The starting design is a 64-residue helical minibinder aimed at a DUF2267 domain-containing protein from Saccharothrix, and it has no well-defined resting place on that target. All structures and outcomes here are computed predictions, untested by experiment.

Target: MAEHRELVEAIGRRGDLDTDTATAALTAVIATLAHGLPVPSRDRLAAALPASLEEAALVPGRPEHRPPDAVMIELAQRLDTGTERARHLVDAVLAGLDDTAPGIAELLRAALSDVPTHLG

Starting binder: MTKESYEAFLREAKEELREKEGENPVIAKVAEVFLKLYEKAWKKKNSKLVRLFRRILNRFLFAD

Predicted structure:
Amino acid sequence: MAEHRELVEAIGRRGDLDTDTATAALTAVIATLAHGLPVPSRDRLAAALPASLEEAALVPGRPEHRPPDAVMIELAQRLDTGTERARHLVDAVLAGLDDTAPGIAELLRAALSDVPTHLG
Amino acid sequence: MTKESYEAFLREAKEELREKEGENPVIAKVAEVFLKLYEKAWKKKNSKLVRLFRRILNRFLFAD
């Protein structure tokens, strides 16, 4: 299982980001996208994450699919930045996770899909 | 876990618990026990139990 530090370092390399920014982006992306996942998928995501990040996946609330534009606006608000930068940060998070924990990246990309998945 | 994250989860869980009390009192009573345990785990700074009780609460309150 990849350590929290390893995930953050990979994200920072992929996005040319300092550690603090990569850390905040990783947490925000996980929390925002996990809300769109069914609770069993949130549990799978949490189980694949280091202990320090599990809580980010264990968000409350019924699953709510949102279009990618709405997700980007929420991420920009969480990170106190613009939507163009939020998109860059999402791309960096997913690319870094592809390098270190591709199963996590796959789950997060499913939450960003324009086509709603069957919720079970 | 940040205090903001803890408080946000607690708020959402309490709101859903009130709704469940009308719909399914047995589930609501069980969830109430785990909500108390969640609060206790936070006060003791036991992050492993905090995460465990979040998983349990999500399954009782927010799963389909």

Each candidate is made from, and compared with, the best design so far, called the parent.

Problem: What happens with R to H at position 54 and L to M at position 61, in the binder's third helix?

Solution: The pair is predicted to weaken binding. Neither candidate nor parent docks reliably, so contacts cannot say why.

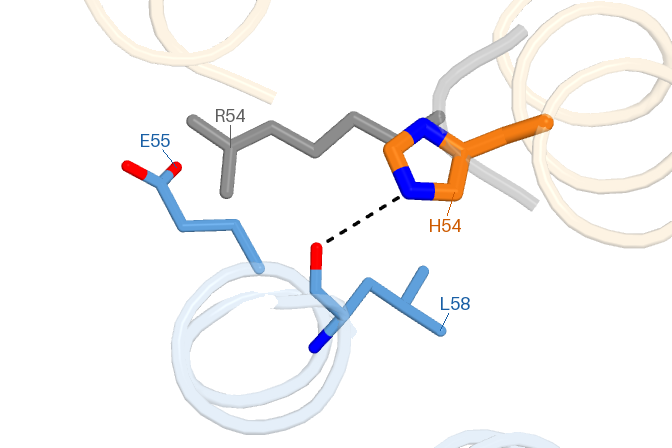
R to H at position 54 with target E55 and L58; close-ups show the old side chain in gray, the new in orange and target residues in blue. The close-ups each come from a single predicted structure, whose polar contacts are dashed; the description keeps to bonds found in a majority of the models.

Problem: How about R to V at position 59 and L to Y at position 61, in the same helix?

Solution: This is a poorer predicted binder. It trades away a positive charge and adds an aromatic ring, but its placement stays uncertain.

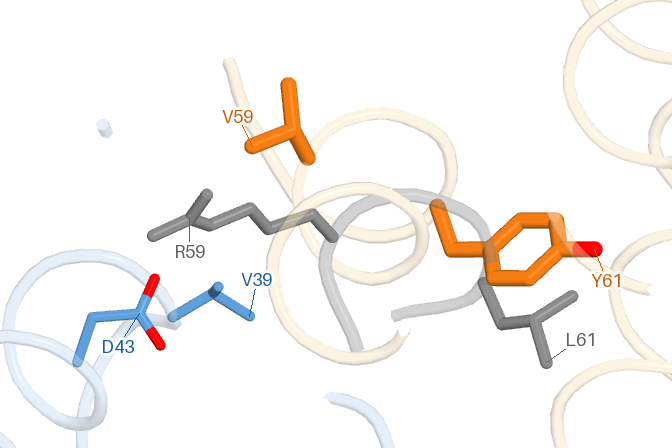
R to V at position 59 and L to Y at position 61, with target V39 and D43.

Problem: What does N to L at position 58, also in that helix, do?

Solution: Predicted binding is essentially unchanged. With either the polar amide or the hydrophobic side chain, the binder finds no settled position, and the parent stays.

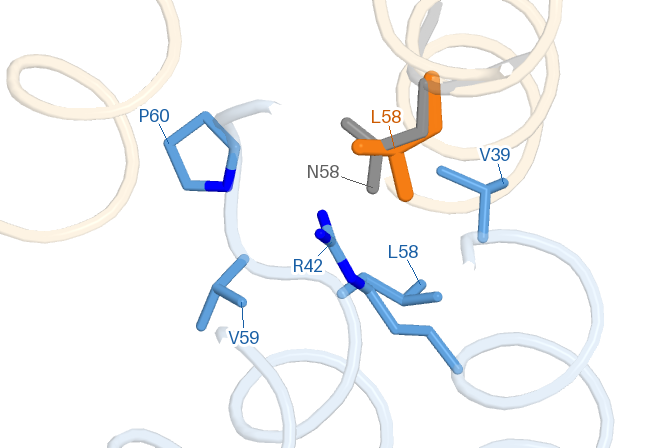
N to L at position 58, with target V39, R42 and L58 through P60.

Problem: What follows from E to D at position 16, in the first helix, and F to S at position 62, ending the third?

Solution: Together they are predicted to diminish binding. An acid shortens and an aromatic ring disappears, but there is no dependable interface to interpret.

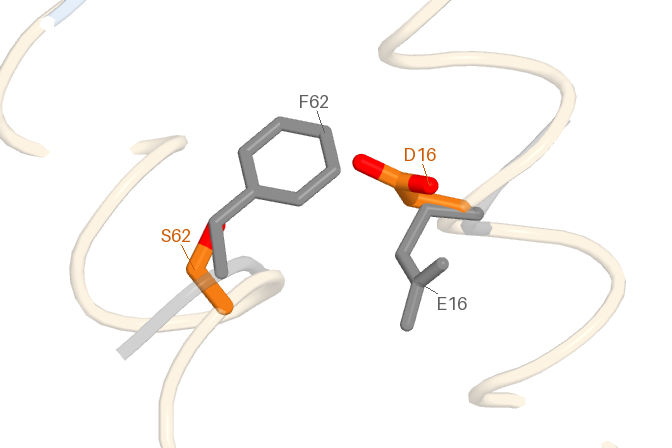
F to S at position 62 and E to D at position 16, with the old binder overlaid on the new pose and no target residue close enough to draw.

Problem: And E to R at position 21, in the first helix, with F to W at position 62?

Solution: This candidate is predicted to bind more tightly and becomes the parent. The binder now docks, with its W62 lying against the target's loop at P60, G61 and R62. Binder R21 makes no lasting contact. The broad tryptophan ring is a plausible anchor, though the paired edits leave the credit unassigned.

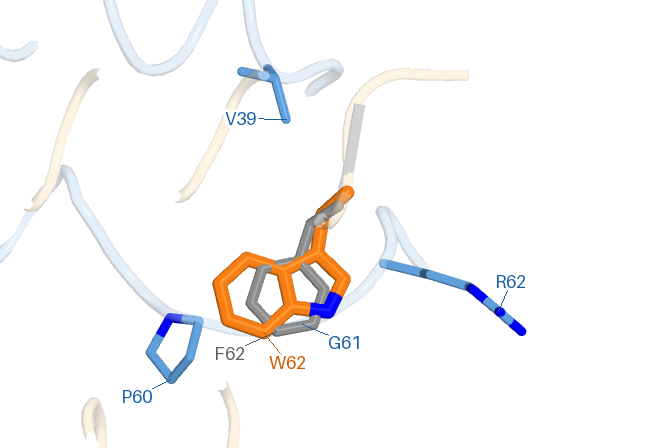
F to W at position 62, with target V39, P60, G61 and R62.

Problem: What comes of K to D at position 43, in the second helix, with W to F at position 62?

Solution: The edits are predicted to destabilize the complex, and the defined docking is lost. Binder K43 has no persistent contact in the parent, which casts suspicion on the smaller ring, although the charge reversal may contribute.

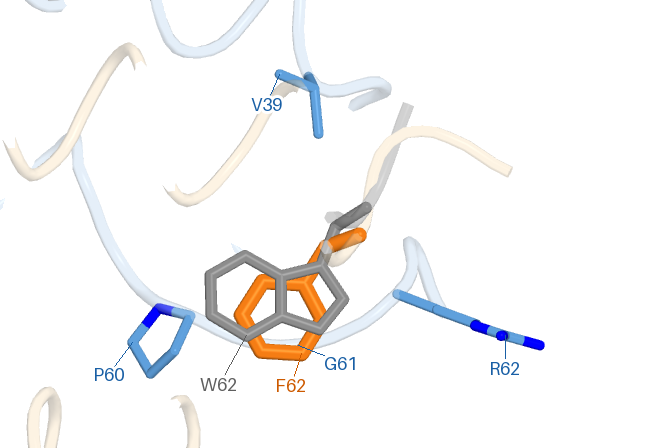
W to F at position 62, with target V39, P60, G61 and R62.

Problem: What is the effect of E to K at position 16?

Solution: It is predicted to weaken binding greatly. The parent's E16 forms a salt bridge with target R62, whereas the candidate has no reliable placement. Lysine probably puts a repelling charge beside that arginine.

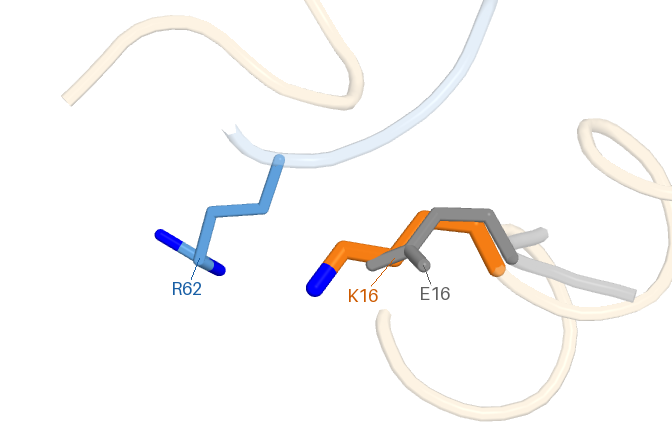
E to K at position 16, with target R62.

Problem: How does W to Q at position 62 fare?

Solution: It makes a far poorer predicted binder. Glutamine is polar and has no ring to lay across target P60, G61 and R62, and the docking dissolves. This lone edit shows that the parent depends on its tryptophan.

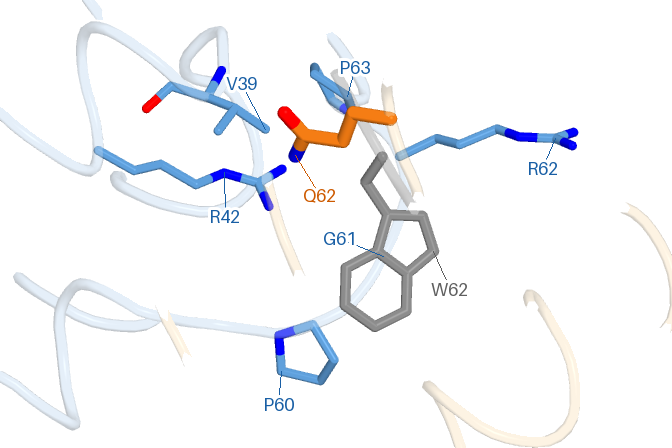
W to Q at position 62, overlaid on the parent's pose, with target V39, R42 and P60 through P63.

Problem: And W to K at position 62?

Solution: This edit is predicted to diminish binding sharply, again leaving the binder unsettled. Lysine is long but narrow, and brings positive charge toward target R62. The results at this position suggest that the loop favors a broad aromatic surface.

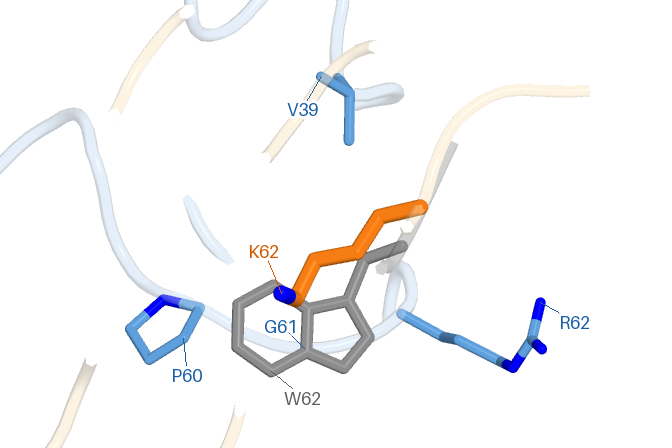
W to K at position 62, with target V39, P60, G61 and R62.

Problem: What does E to A at position 19, in the first helix, change?

Solution: Predicted binding holds about level, so the parent keeps E19. That residue's salt bridge to target R62 is gone and alanine makes no steady replacement, suggesting that this charge pair adds little.

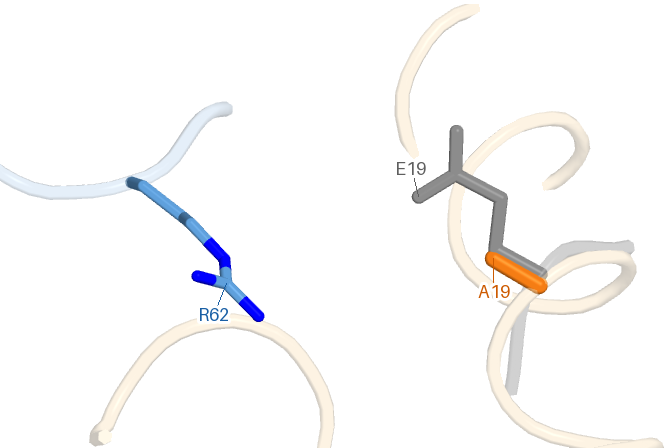
E to A at position 19, with target R62.

Problem: What about E to S at position 16?

Solution: The edit is predicted to strengthen binding and is carried forward. Serine gives up the salt bridge to target R62 and gains no lasting contact, so the contacts do not explain the gain. Lysine's effect here therefore probably reflects its charge or bulk more than the missing bridge.

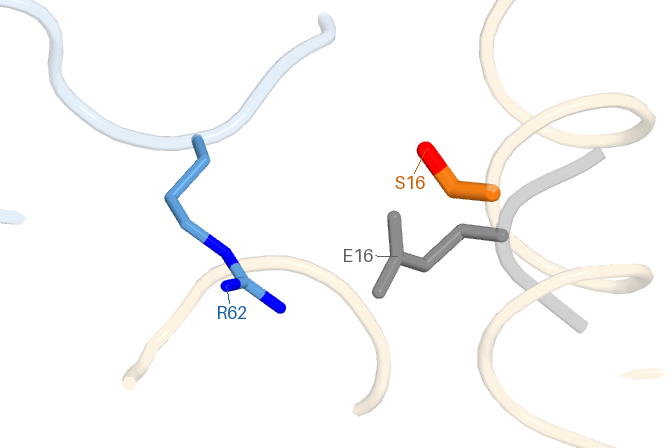
E to S at position 16, with target R62.

Problem: What results from S to D at position 16 with N to L at position 58?

Solution: The candidate is predicted to bind much more weakly. Neither residue at position 16 holds a contact. The parent's N58, however, rests against target V39 and hydrogen bonds to target R42 and the backbone of V59. Leucine cannot make those bonds and touches only target L58, while binder F9 loses target V59.

The lost hydrogen bonds are the likelier cause, though the aspartate may share the blame. The earlier neutral result for this leucine comes from a binder with no settled interface to lose.

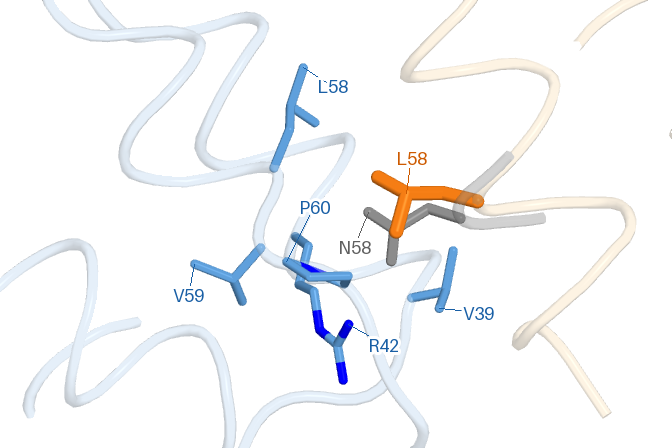
N to L at position 58, with target V39, R42 and L58 through P60.

Problem: How do M to L at position 1, at the binder's tip, and F to I at position 9, in the first helix, turn out?

Solution: They are predicted to destabilize the complex severely. In the parent, M1 leans on target E55 and hydrogen bonds to it through the backbone, while F9 covers target V59 and P60. The candidate has no definite placement. Isoleucine may be too small to cover the loop, but neither edit is isolated.

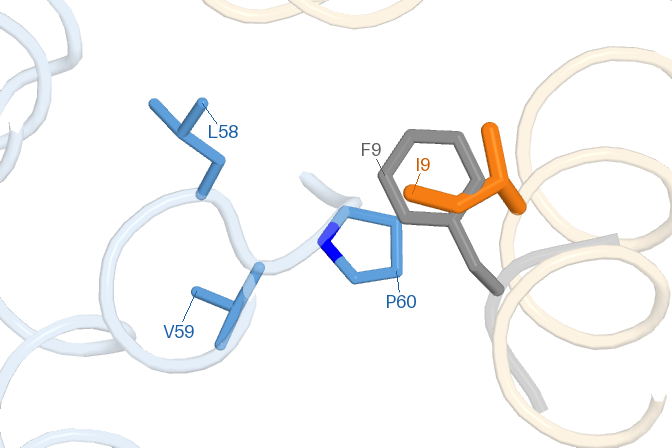
F to I at position 9, with target L58, V59 and P60.

Problem: What does M to F at position 1 do?

Solution: It is predicted to weaken binding. Phenylalanine still touches target E55, but the backbone hydrogen bond disappears. The rigid ring may position the chain's end less well than flexible methionine.

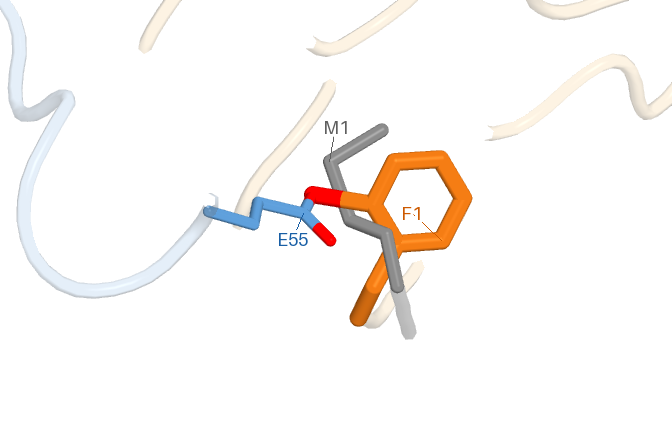
M to F at position 1, with target E55.

Problem: Where does R to M at position 54 lead?

Solution: It is predicted to boost binding, giving a new parent. Arginine touches target L58 and hydrogen bonds to the backbone of target E55 and L58; methionine simply nestles against both. Binder F9 also loses its contact with target V59, and binder R55 with target D43. An uncharged, flexible side chain may suit the surface around that leucine well enough to outweigh these losses.

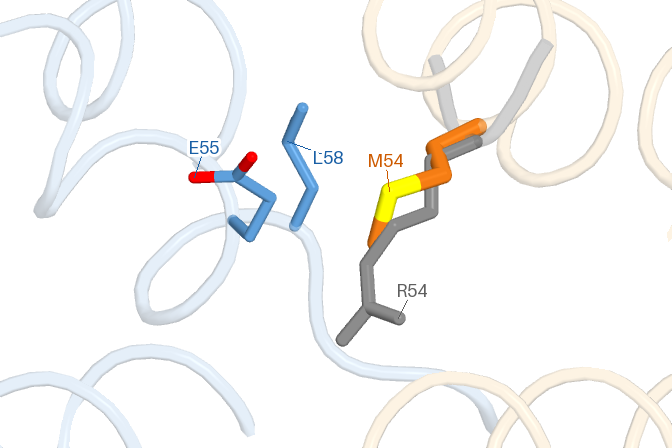
R to M at position 54, with target E55 and L58.

Problem: What happens with F to W at position 9 and A to N at position 63, in the binder's tail?

Solution: This is a better predicted binder, and both edits are kept. W9 preserves the contact with target P60 and adds a hydrogen bond to the backbone of target L58, plausibly through the ring NH that phenylalanine lacks. Binder N63 touches target V39, as alanine does. The new bond is an attractive explanation, but the edits are not tested separately.

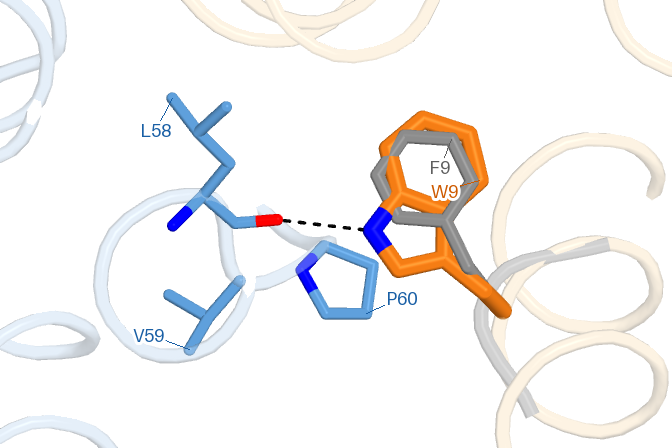
F to W at position 9, with target L58, V59 and P60.

That candidate is the best overall. It docks in a well-defined way and is predicted to bind far more tightly than the start, carrying W9, S16, R21, M54, W62 and N63.

Final binder: MTKESYEAWLREAKESLREKRGENPVIAKVAEVFLKLYEKAWKKKNSKLVRLFMRILNRFLWND

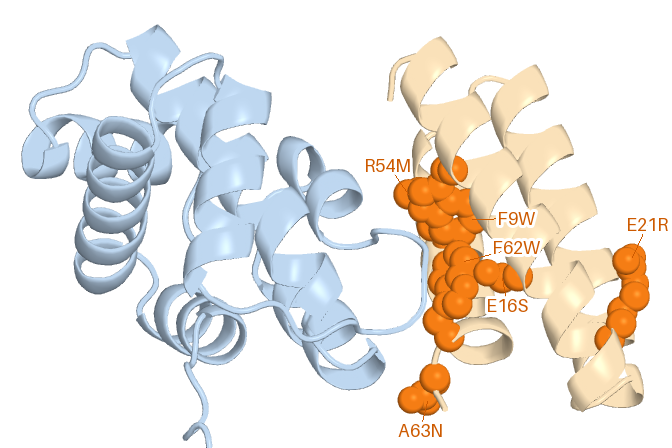
The final complex, with the target in pale blue, the binder in pale orange and side chains that differ from the start as orange spheres.

The predictions favor a binder that grips the target's loop from L58 to R62. On the binder, that means tryptophan at position 62 against the loop, and a large aromatic at position 9 over target P60, probably best as tryptophan. Asparagine at position 58 supplies hydrogen bonds, while methionines at positions 1 and 54 suit the stretch around target E55 and L58.

Charge pairs line the edges: binder R51 and R55 with target E54, binder R59 with target D43, and binder E19, E23 and D64 with target R62. Not every such pair matters, since alanine is tolerated at position 19 and serine is preferred to glutamate at position 16. The predictions argue against lysine at position 16, glutamine or lysine at position 62 and phenylalanine at position 1. From paired edits, they also advise caution with smaller side chains at positions 9 and 62, or leucine at position 58.